# Nanobody mutations at the interface with a Dermacoccus recombinase family protein

Target, a recombinase family protein from Dermacoccus: MARPQVTTYGYARVSTDKQRASLDTQREALVSRGIEARHVYADVCSGAKKSRPEFDALVRAVDDGDVIVCSKIDRLGRTMFETMETVLDLAQRGVVVETDDMGVLDPHSAAGEAQINLMLAFAQFERRRLIERTNEGVARARAQGKKLGRPTKVTPSLRSAMIAAHESGMSISEIARLHGMSRDTVRRALSGSRPTP

Starting nanobody, numbered sequentially along the chain: QVQLQESGGGLVQAGGSLRLSCAVSGSTLGIITMGWYRQAPGKQREFVASILVDGYTKYRDSVKGRFTISRDNAKNTVYLQMNSLKPEDTAVYYCNAERYRGRYHKGEYEYWGQGTQVTVSS

Modelled complex:
Amino acid sequence: MARPQVTTYGYARVSTDKQRASLDTQREALVSRGIEARHVYADVCSGAKKSRPEFDALVRAVDDGDVIVCSKIDRLGRTMFETMETVLDLAQRGVVVETDDMGVLDPHSAAGEAQINLMLAFAQFERRRLIERTNEGVARARAQGKKLGRPTKVTPSLRSAMIAAHESGMSISEIARLHGMSRDTVRRALSGSRPTP
Amino acid sequence: QVQLQESGGGLVQAGGSLRLSCAVSGSTLGIITMGWYRQAPGKQREFVASILVDGYTKYRDSVKGRFTISRDNAKNTVYLQMNSLKPEDTAVYYCNAERYRGRYHKGEYEYWGQGTQVTVSS
């Protein structure tokens, strides 16, 4: 039995434990906007610790039509692409993300879909630039006589770069074009199997 | 769900031009790459051109300078302008789209059209 309820949640985050007063300020701002205190989730993400247990719980709790409010979009990820990945995952589930800096990212409207796709374009540009610099470094090492092999075969070093790019959200097609390989070669490299039926 | 419909194929003499269109229906949310592939009889499907969501384009070497991929976001349509056509360009041309593959997502990431025949006579 479905109950068409819309719940508004808040999310707050700071990068160090020293910033707990800032976290309390974020919590208070969310509550002052009408969000129930029990629906405000908050994380402290210090240096080497990458875990966001309250955000993970929030992602499990939200459903189609629910709203997540945060002060800045960068609360949702450590990089632009991670943030876009999070927004897209939420949007594909029908979750609305409201922010002060990027406005309302509502997957149920054409305007919201366009905003989310614009974010994807910016994030993709930044990620592609990073991958291109990595490939230049590998090409320079090969020119210096290092044993990296030619890109006609997928070397262990190249396979690792493909896996990292794919896990960061780069498509198989883009990985293939970036490295001058077929899509099937990239798929096999990501699976670890040799090209056999 | 994303559905792709190609059009614009046909018969053309060598040196001629054709413009392929790929109309996208359904939600475009998260589509990161659109592109064209082709398959000649008895051959494997091969990459022709792609355009990323940020506008970056890539081409198969044998079509560089002759083919241009473009996108009209207002019409949700991707185009392949094919100039200086050669008999070896004869193939069925397929539109392809890839959706961003998120960490938690289990649905389809890859979509194909039905194909449109391009035949270049000498």

All structures and binding effects described here are predicted by computation, not measured in a laboratory.

## CDR1 and parts of CDR3

The first mutant combines L29H and G30I in the binder's CDR1. Leu29 packs against target Ala91, Gln92, Glu113 and Ile116, and the Gly30 backbone hydrogen-bonds to target Asn117. For binding to the target, the pair is predicted to be strongly detrimental. No reliable binding arrangement emerges, so the cause is uncertain, although polar histidine may suit leucine's partly hydrophobic site poorly. The starting design remains the parent sequence, the best design so far and the basis for further mutation.

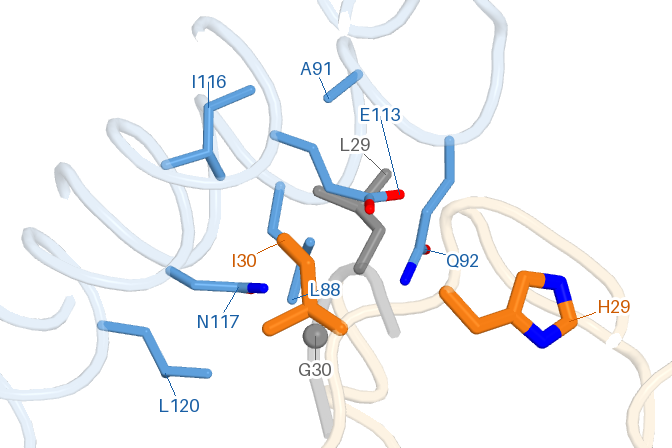
L29H and G30I are overlaid on the parent's pose near target Gln92, Ile116 and Asn117, with old side chains gray, new ones orange and target residues blue. The close-ups each come from a single predicted structure, whose polar contacts are dashed; some don't hold up in repeat predictions, and the text doesn't count them.

I32N and H105Y replace CDR1 Ile32, which rests on target Leu120 and Gln124, and CDR3 His105, which hydrogen-bonds to target Gln92. Introducing both raises the binder's predicted affinity. Asn32 now hydrogen-bonds to Gln124, while Tyr105 lies against Gln92 and bonds through its backbone to target Asp89. Pairing the amides of Asn32 and Gln124 plausibly helps, but neither mutation can be credited alone. This mutant becomes the parent sequence.

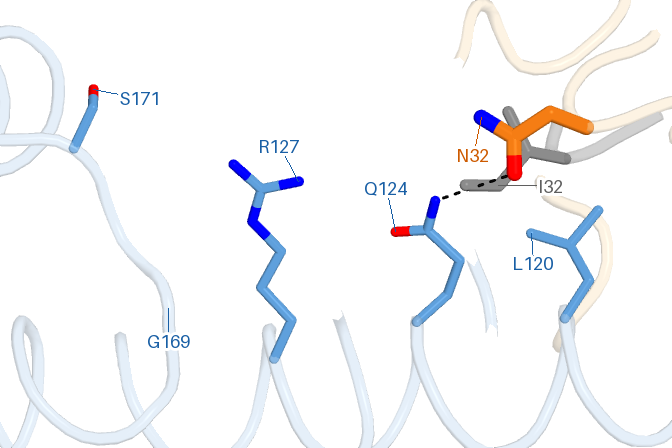
I32N is shown with target Leu120, Gln124 and Arg127.

I31P and R99F alter two peripheral binder residues: Ile31 grazes target Asn117 and Leu120, and Arg99 grazes Gln92. Under these mutations, computed affinity moves sharply downward. Neither new residue engages the target appreciably, and the binder shifts, losing CDR1 contacts with target Glu113 and Asn117 while its framework meets target Arg177. Proline may distort CDR1, though R99F could also contribute.

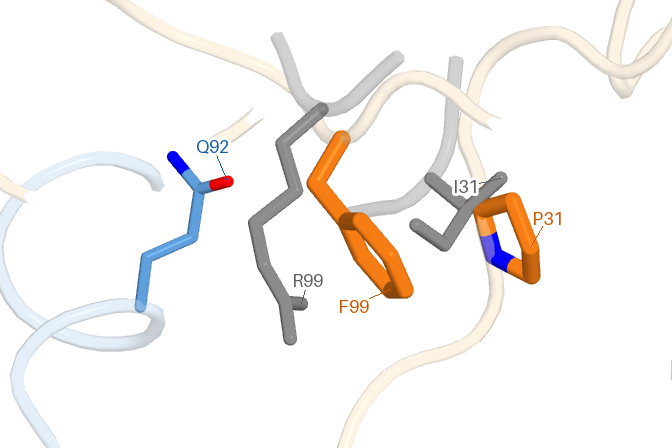
R99F and I31P are shown with target Gln92, the parent overlaid on the new pose.

N32T alone replaces the binder side chain that hydrogen-bonds to target Gln124. Computationally, this mutant binds far less favorably than the parent sequence. Thr32 makes only glancing contact with Gln124, suggesting that its short, branched side chain cannot reproduce the reach and geometry of asparagine's amide.

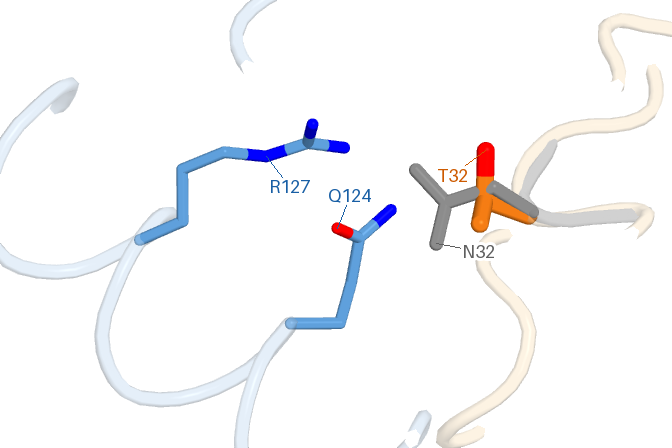
N32T is shown with target Gln124 and Arg127, the parent overlaid on the new pose.

## CDR1 and CDR2

L29F and D54N change both loops. Binder Leu29 sits among target Leu88, Ala91, Gln92, Glu113 and Ile116, while Asp54 contacts target Ala121 and Phe125 and forms a salt bridge with Arg128. With both mutations present, the binder's hold is expected to loosen greatly. Phe29 reaches target Pro107, Asn54 loses the salt bridge, and the binder moves, breaking CDR1 hydrogen bonds to Glu113 and Asn117. The larger ring may displace CDR1, but its effect cannot be separated from that of D54N.

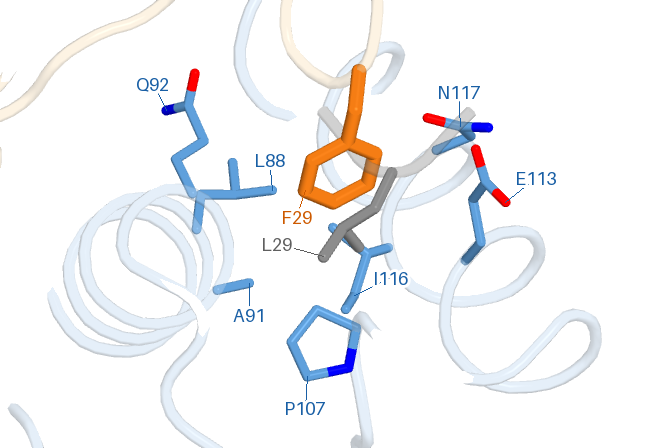
L29F is shown among target Ala91, Gln92, Pro107, Glu113 and Ile116.

G30N adds a side chain where the binder's backbone bonds to target Asn117. For binding, the mutation is predicted to be neutral. Asn30 keeps that bond and adds one to the backbone of target Leu88, but binder Leu29 loses contact with Ala91 and Gln92. Gains and losses may cancel, and the parent sequence is retained.

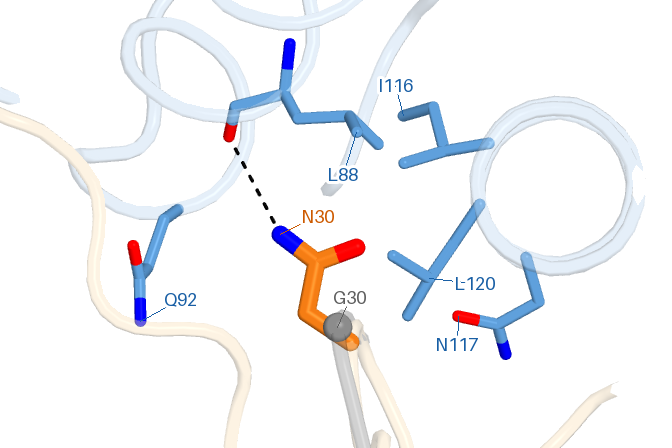
G30N is shown with target Leu88, Gln92 and Asn117.

L52V shortens a CDR2 residue that only brushes target Gln124 and Arg128. Introducing it leaves predicted affinity about the same. Val52 settles against Gln124, an apparently minor contact, and is not carried forward.

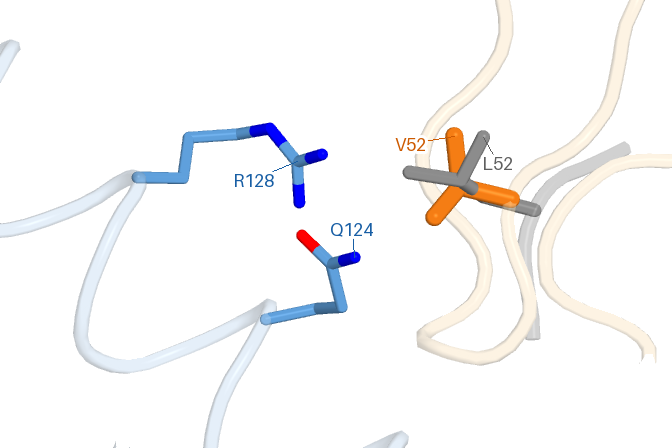
L52V is shown with target Gln124 and Arg128.

## Contacts across the three loops

I31P is next paired with Y104K. Binder Ile31 lies at the edge of the interface, whereas CDR3 Tyr104 hydrogen-bonds to target Asp56 and Asp89 and packs against Val59 and Asp89. Under this pair, modelled affinity falls steeply. The complex has no dependable pose. Lysine might seem suited to the nearby aspartates, but it lacks tyrosine's flat packing surface, and Pro31 could equally be responsible.

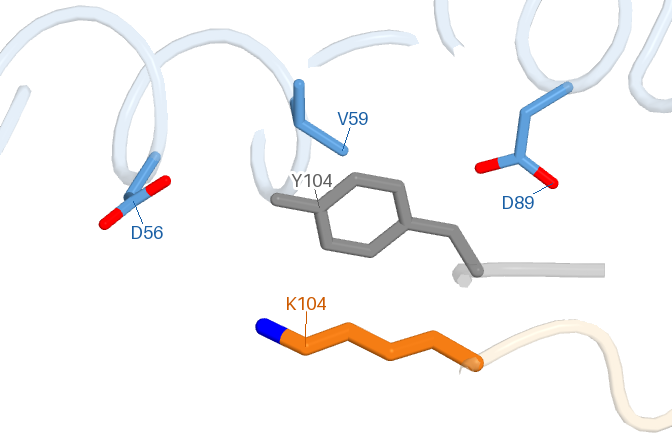
Y104K is overlaid on the parent's pose near target Asp56, Val59 and Asp89.

L29H and L52R replace the binder leucine packed against target Ala91 and Ile116 and the one skirting Gln124 and Arg128. In the computation, this mutant binds much less favorably than the parent sequence. Again, no trustworthy pose is found. The recurrence with His29 suggests that it fits poorly, although Arg52 could also be repelled by target Arg128.

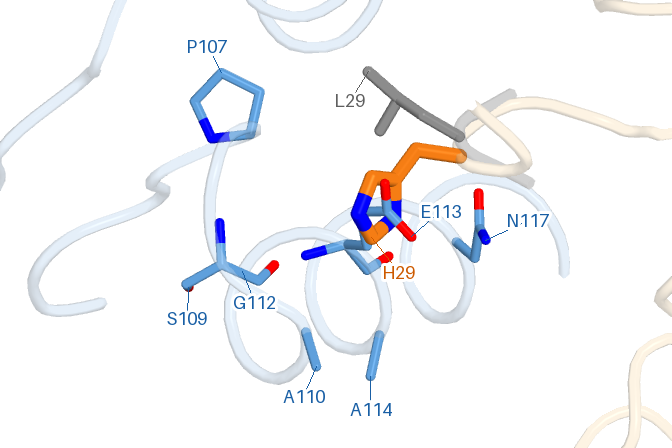
L29H is overlaid on the parent's pose near target Pro107, Glu113 and Asn117.

G30R and G102V replace two binder glycines, the first bonded to target Asn117 and the second, in CDR3, just touching target Glu85. With both in place, the hold on the target is predicted to loosen. Arg30 hydrogen-bonds to Gln92, and Val102 meets Leu88 and Asp89, but CDR1 gives up its bonds to Glu113 and Asn117. Both new side chains press on target Leu88, so crowding is a possible cause.

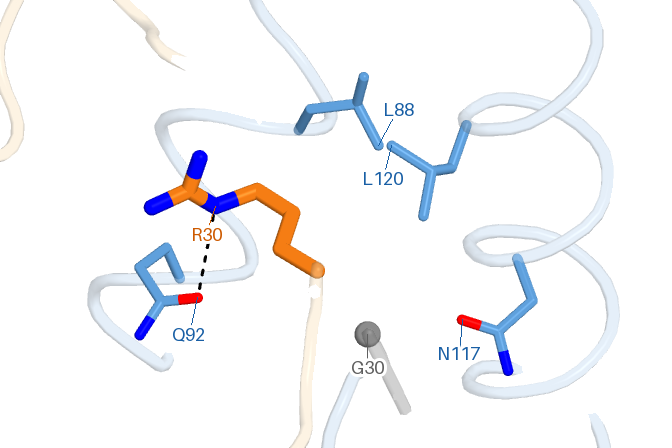
G30R is shown with target Leu88, Gln92 and Asn117.

N32E and Y100K replace binder Asn32, the partner of target Gln124, and CDR3 Tyr100, which packs against target Glu85, Leu88 and Leu120 and hydrogen-bonds to Glu85 and Gln92. For binding, this combination is computed to be highly detrimental. Glu32 still bonds to Gln124, and Lys100 keeps tyrosine's contacts except the Glu85 hydrogen bond. The contacts therefore explain little, though burying charges beside Leu120 may be costly.

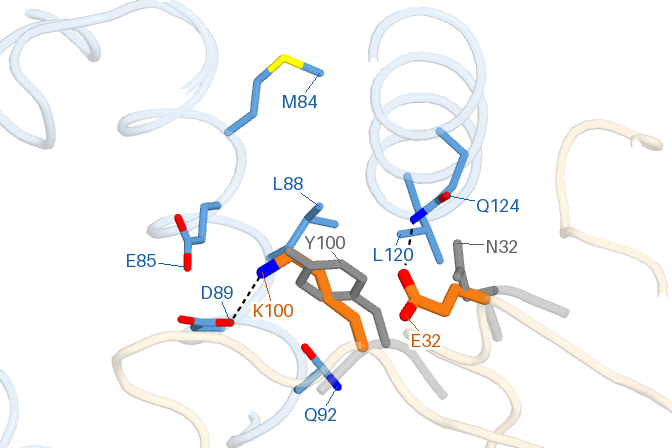
Y100K and N32E are shown with target Glu85, Leu88, Leu120 and Gln124.

I31L and D54G change the binder's peripheral Ile31 and the aspartate that engages target Phe125 and Arg128. Introducing them keeps predicted affinity roughly level. Leu31 stays peripheral and Gly54 makes no lasting contact, while the binder shifts to bring framework Tyr37 and Phe47 against target Arg177. The salt bridge thus appears dispensable, perhaps because these contacts compensate. The parent sequence is kept.

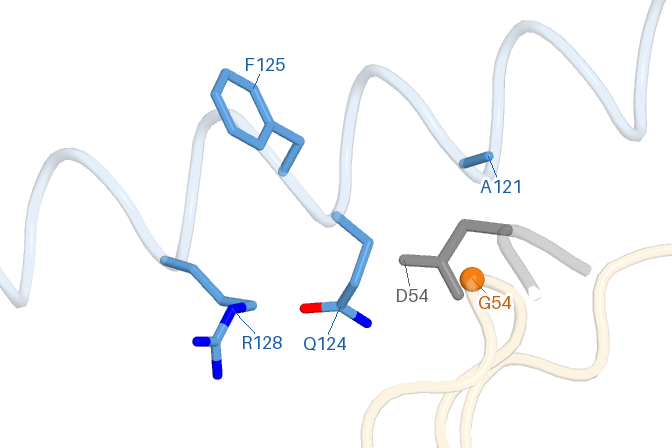
D54G is shown with target Ala121, Phe125 and Arg128.

## CDR3 and the target helices

Y105I replaces the binder tyrosine that lies against target Gln92 and bonds through its backbone to Asp89. Under this mutation, computed affinity hardly moves. Ile105 has no persistent target contact, suggesting that the ring contributes little here. The mutation is not retained.

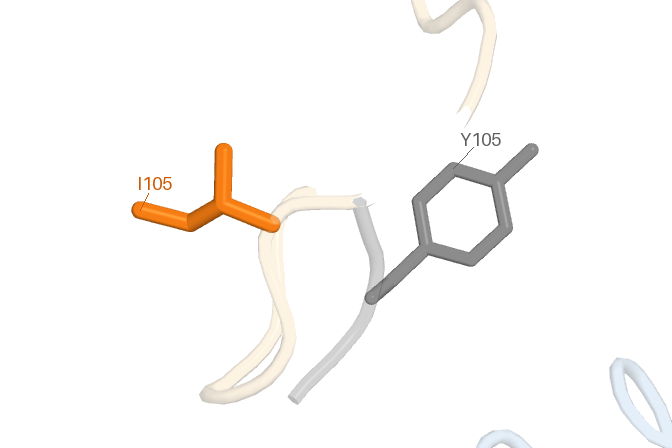
Y105I is shown with the parent overlaid on the new pose and no target residue close enough to draw.

N32S and Y100P shrink the binder residues facing target Gln124 and the Glu85, Leu88 and Leu120 surface, respectively. Computationally, the mutant binds unfavorably compared with the parent sequence. Ser32 touches Leu120 and bonds to Gln124 through its backbone, while Pro100 retains only Leu88. Reduced coverage of the helices is a likely cost, though either mutation may contribute.

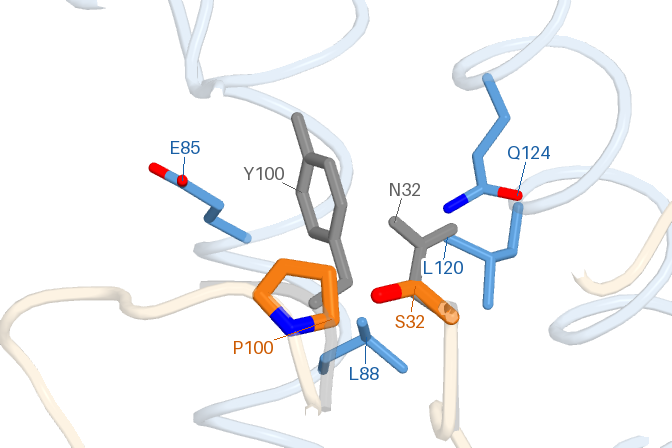
Y100P and N32S are shown with target Glu85, Leu88, Leu120 and Gln124, the parent overlaid on the new pose.

Y105D puts a negative charge on the binder where tyrosine meets target Asp89 and Gln92. With it present, the binder's grip is expected to hold. Asp105 makes no stable target contact, supporting the inference that this position is permissive. The parent sequence is unchanged.

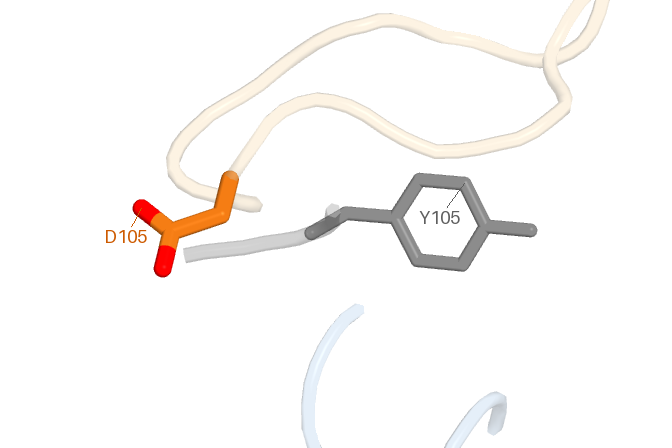
Y105D is shown with the parent overlaid on the new pose and no target residue within drawing range.

Y100W enlarges the binder ring that rests on target Glu85, Leu88 and Leu120. For binding to the target, it is predicted to be beneficial. Trp100 keeps this packing and the backbone bond to Gln92, and also reaches target Phe81, Ala123, Gln124 and Arg127. The binder shifts, and hydrogen bonds to Glu85, Glu113 and Asn117 are lost, but the indole's broader coverage of the helices probably outweighs them. This mutant becomes the parent sequence.

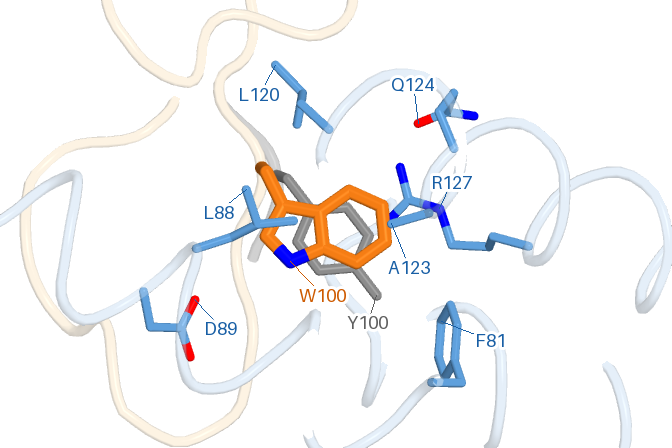
Y100W is shown among target Phe81, Leu88, Leu120, Ala123, Gln124 and Arg127, the parent overlaid on the new pose.

## The complex and its interface

The best design carries I32N, H105Y and Y100W. It is predicted to bind far better than the starting nanobody, with moderate confidence in the modelled interface.

Final sequence: QVQLQESGGGLVQAGGSLRLSCAVSGSTLGINTMGWYRQAPGKQREFVASILVDGYTKYRDSVKGRFTISRDNAKNTVYLQMNSLKPEDTAVYYCNAERWRGRYYKGEYEYWGQGTQVTVSS

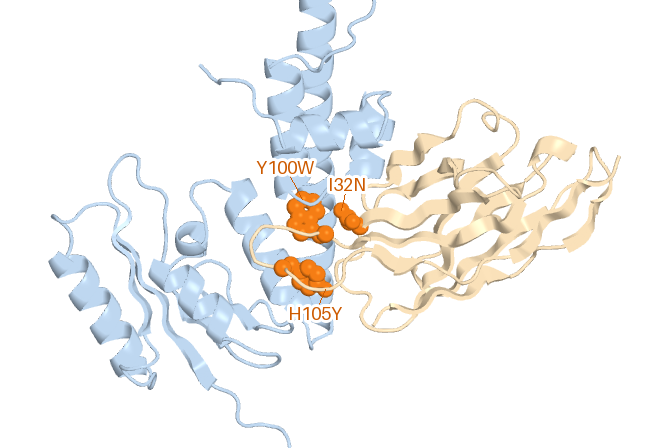
The final complex shows the target in pale blue, the binder in pale orange and the mutated side chains as orange spheres.

The predictions favor a large aromatic residue at binder position 100, spanning target Phe81, Leu88, Leu120 and Ala123, and asparagine at 32 to hydrogen-bond with target Gln124. Those preferences rest on single mutations. Less directly, they favor leucine at 29 against target Ala91 and Ile116, and tyrosine at 104 beside target Asp56, Val59 and Asp89. Binder Val53 also packs against target Leu120 and Ala121, but is untested.

Binder position 105 appears tolerant, as do asparagine at 30, valine at 52 and, together, leucine at 31 and glycine at 54. The clearest substitution to avoid is threonine at 32. On the evidence of paired mutations only, the predictions also disfavor histidine or phenylalanine at 29, proline at 31 or 100, added bulk at both 30 and 102, and charged residues at 32, 100 or 104.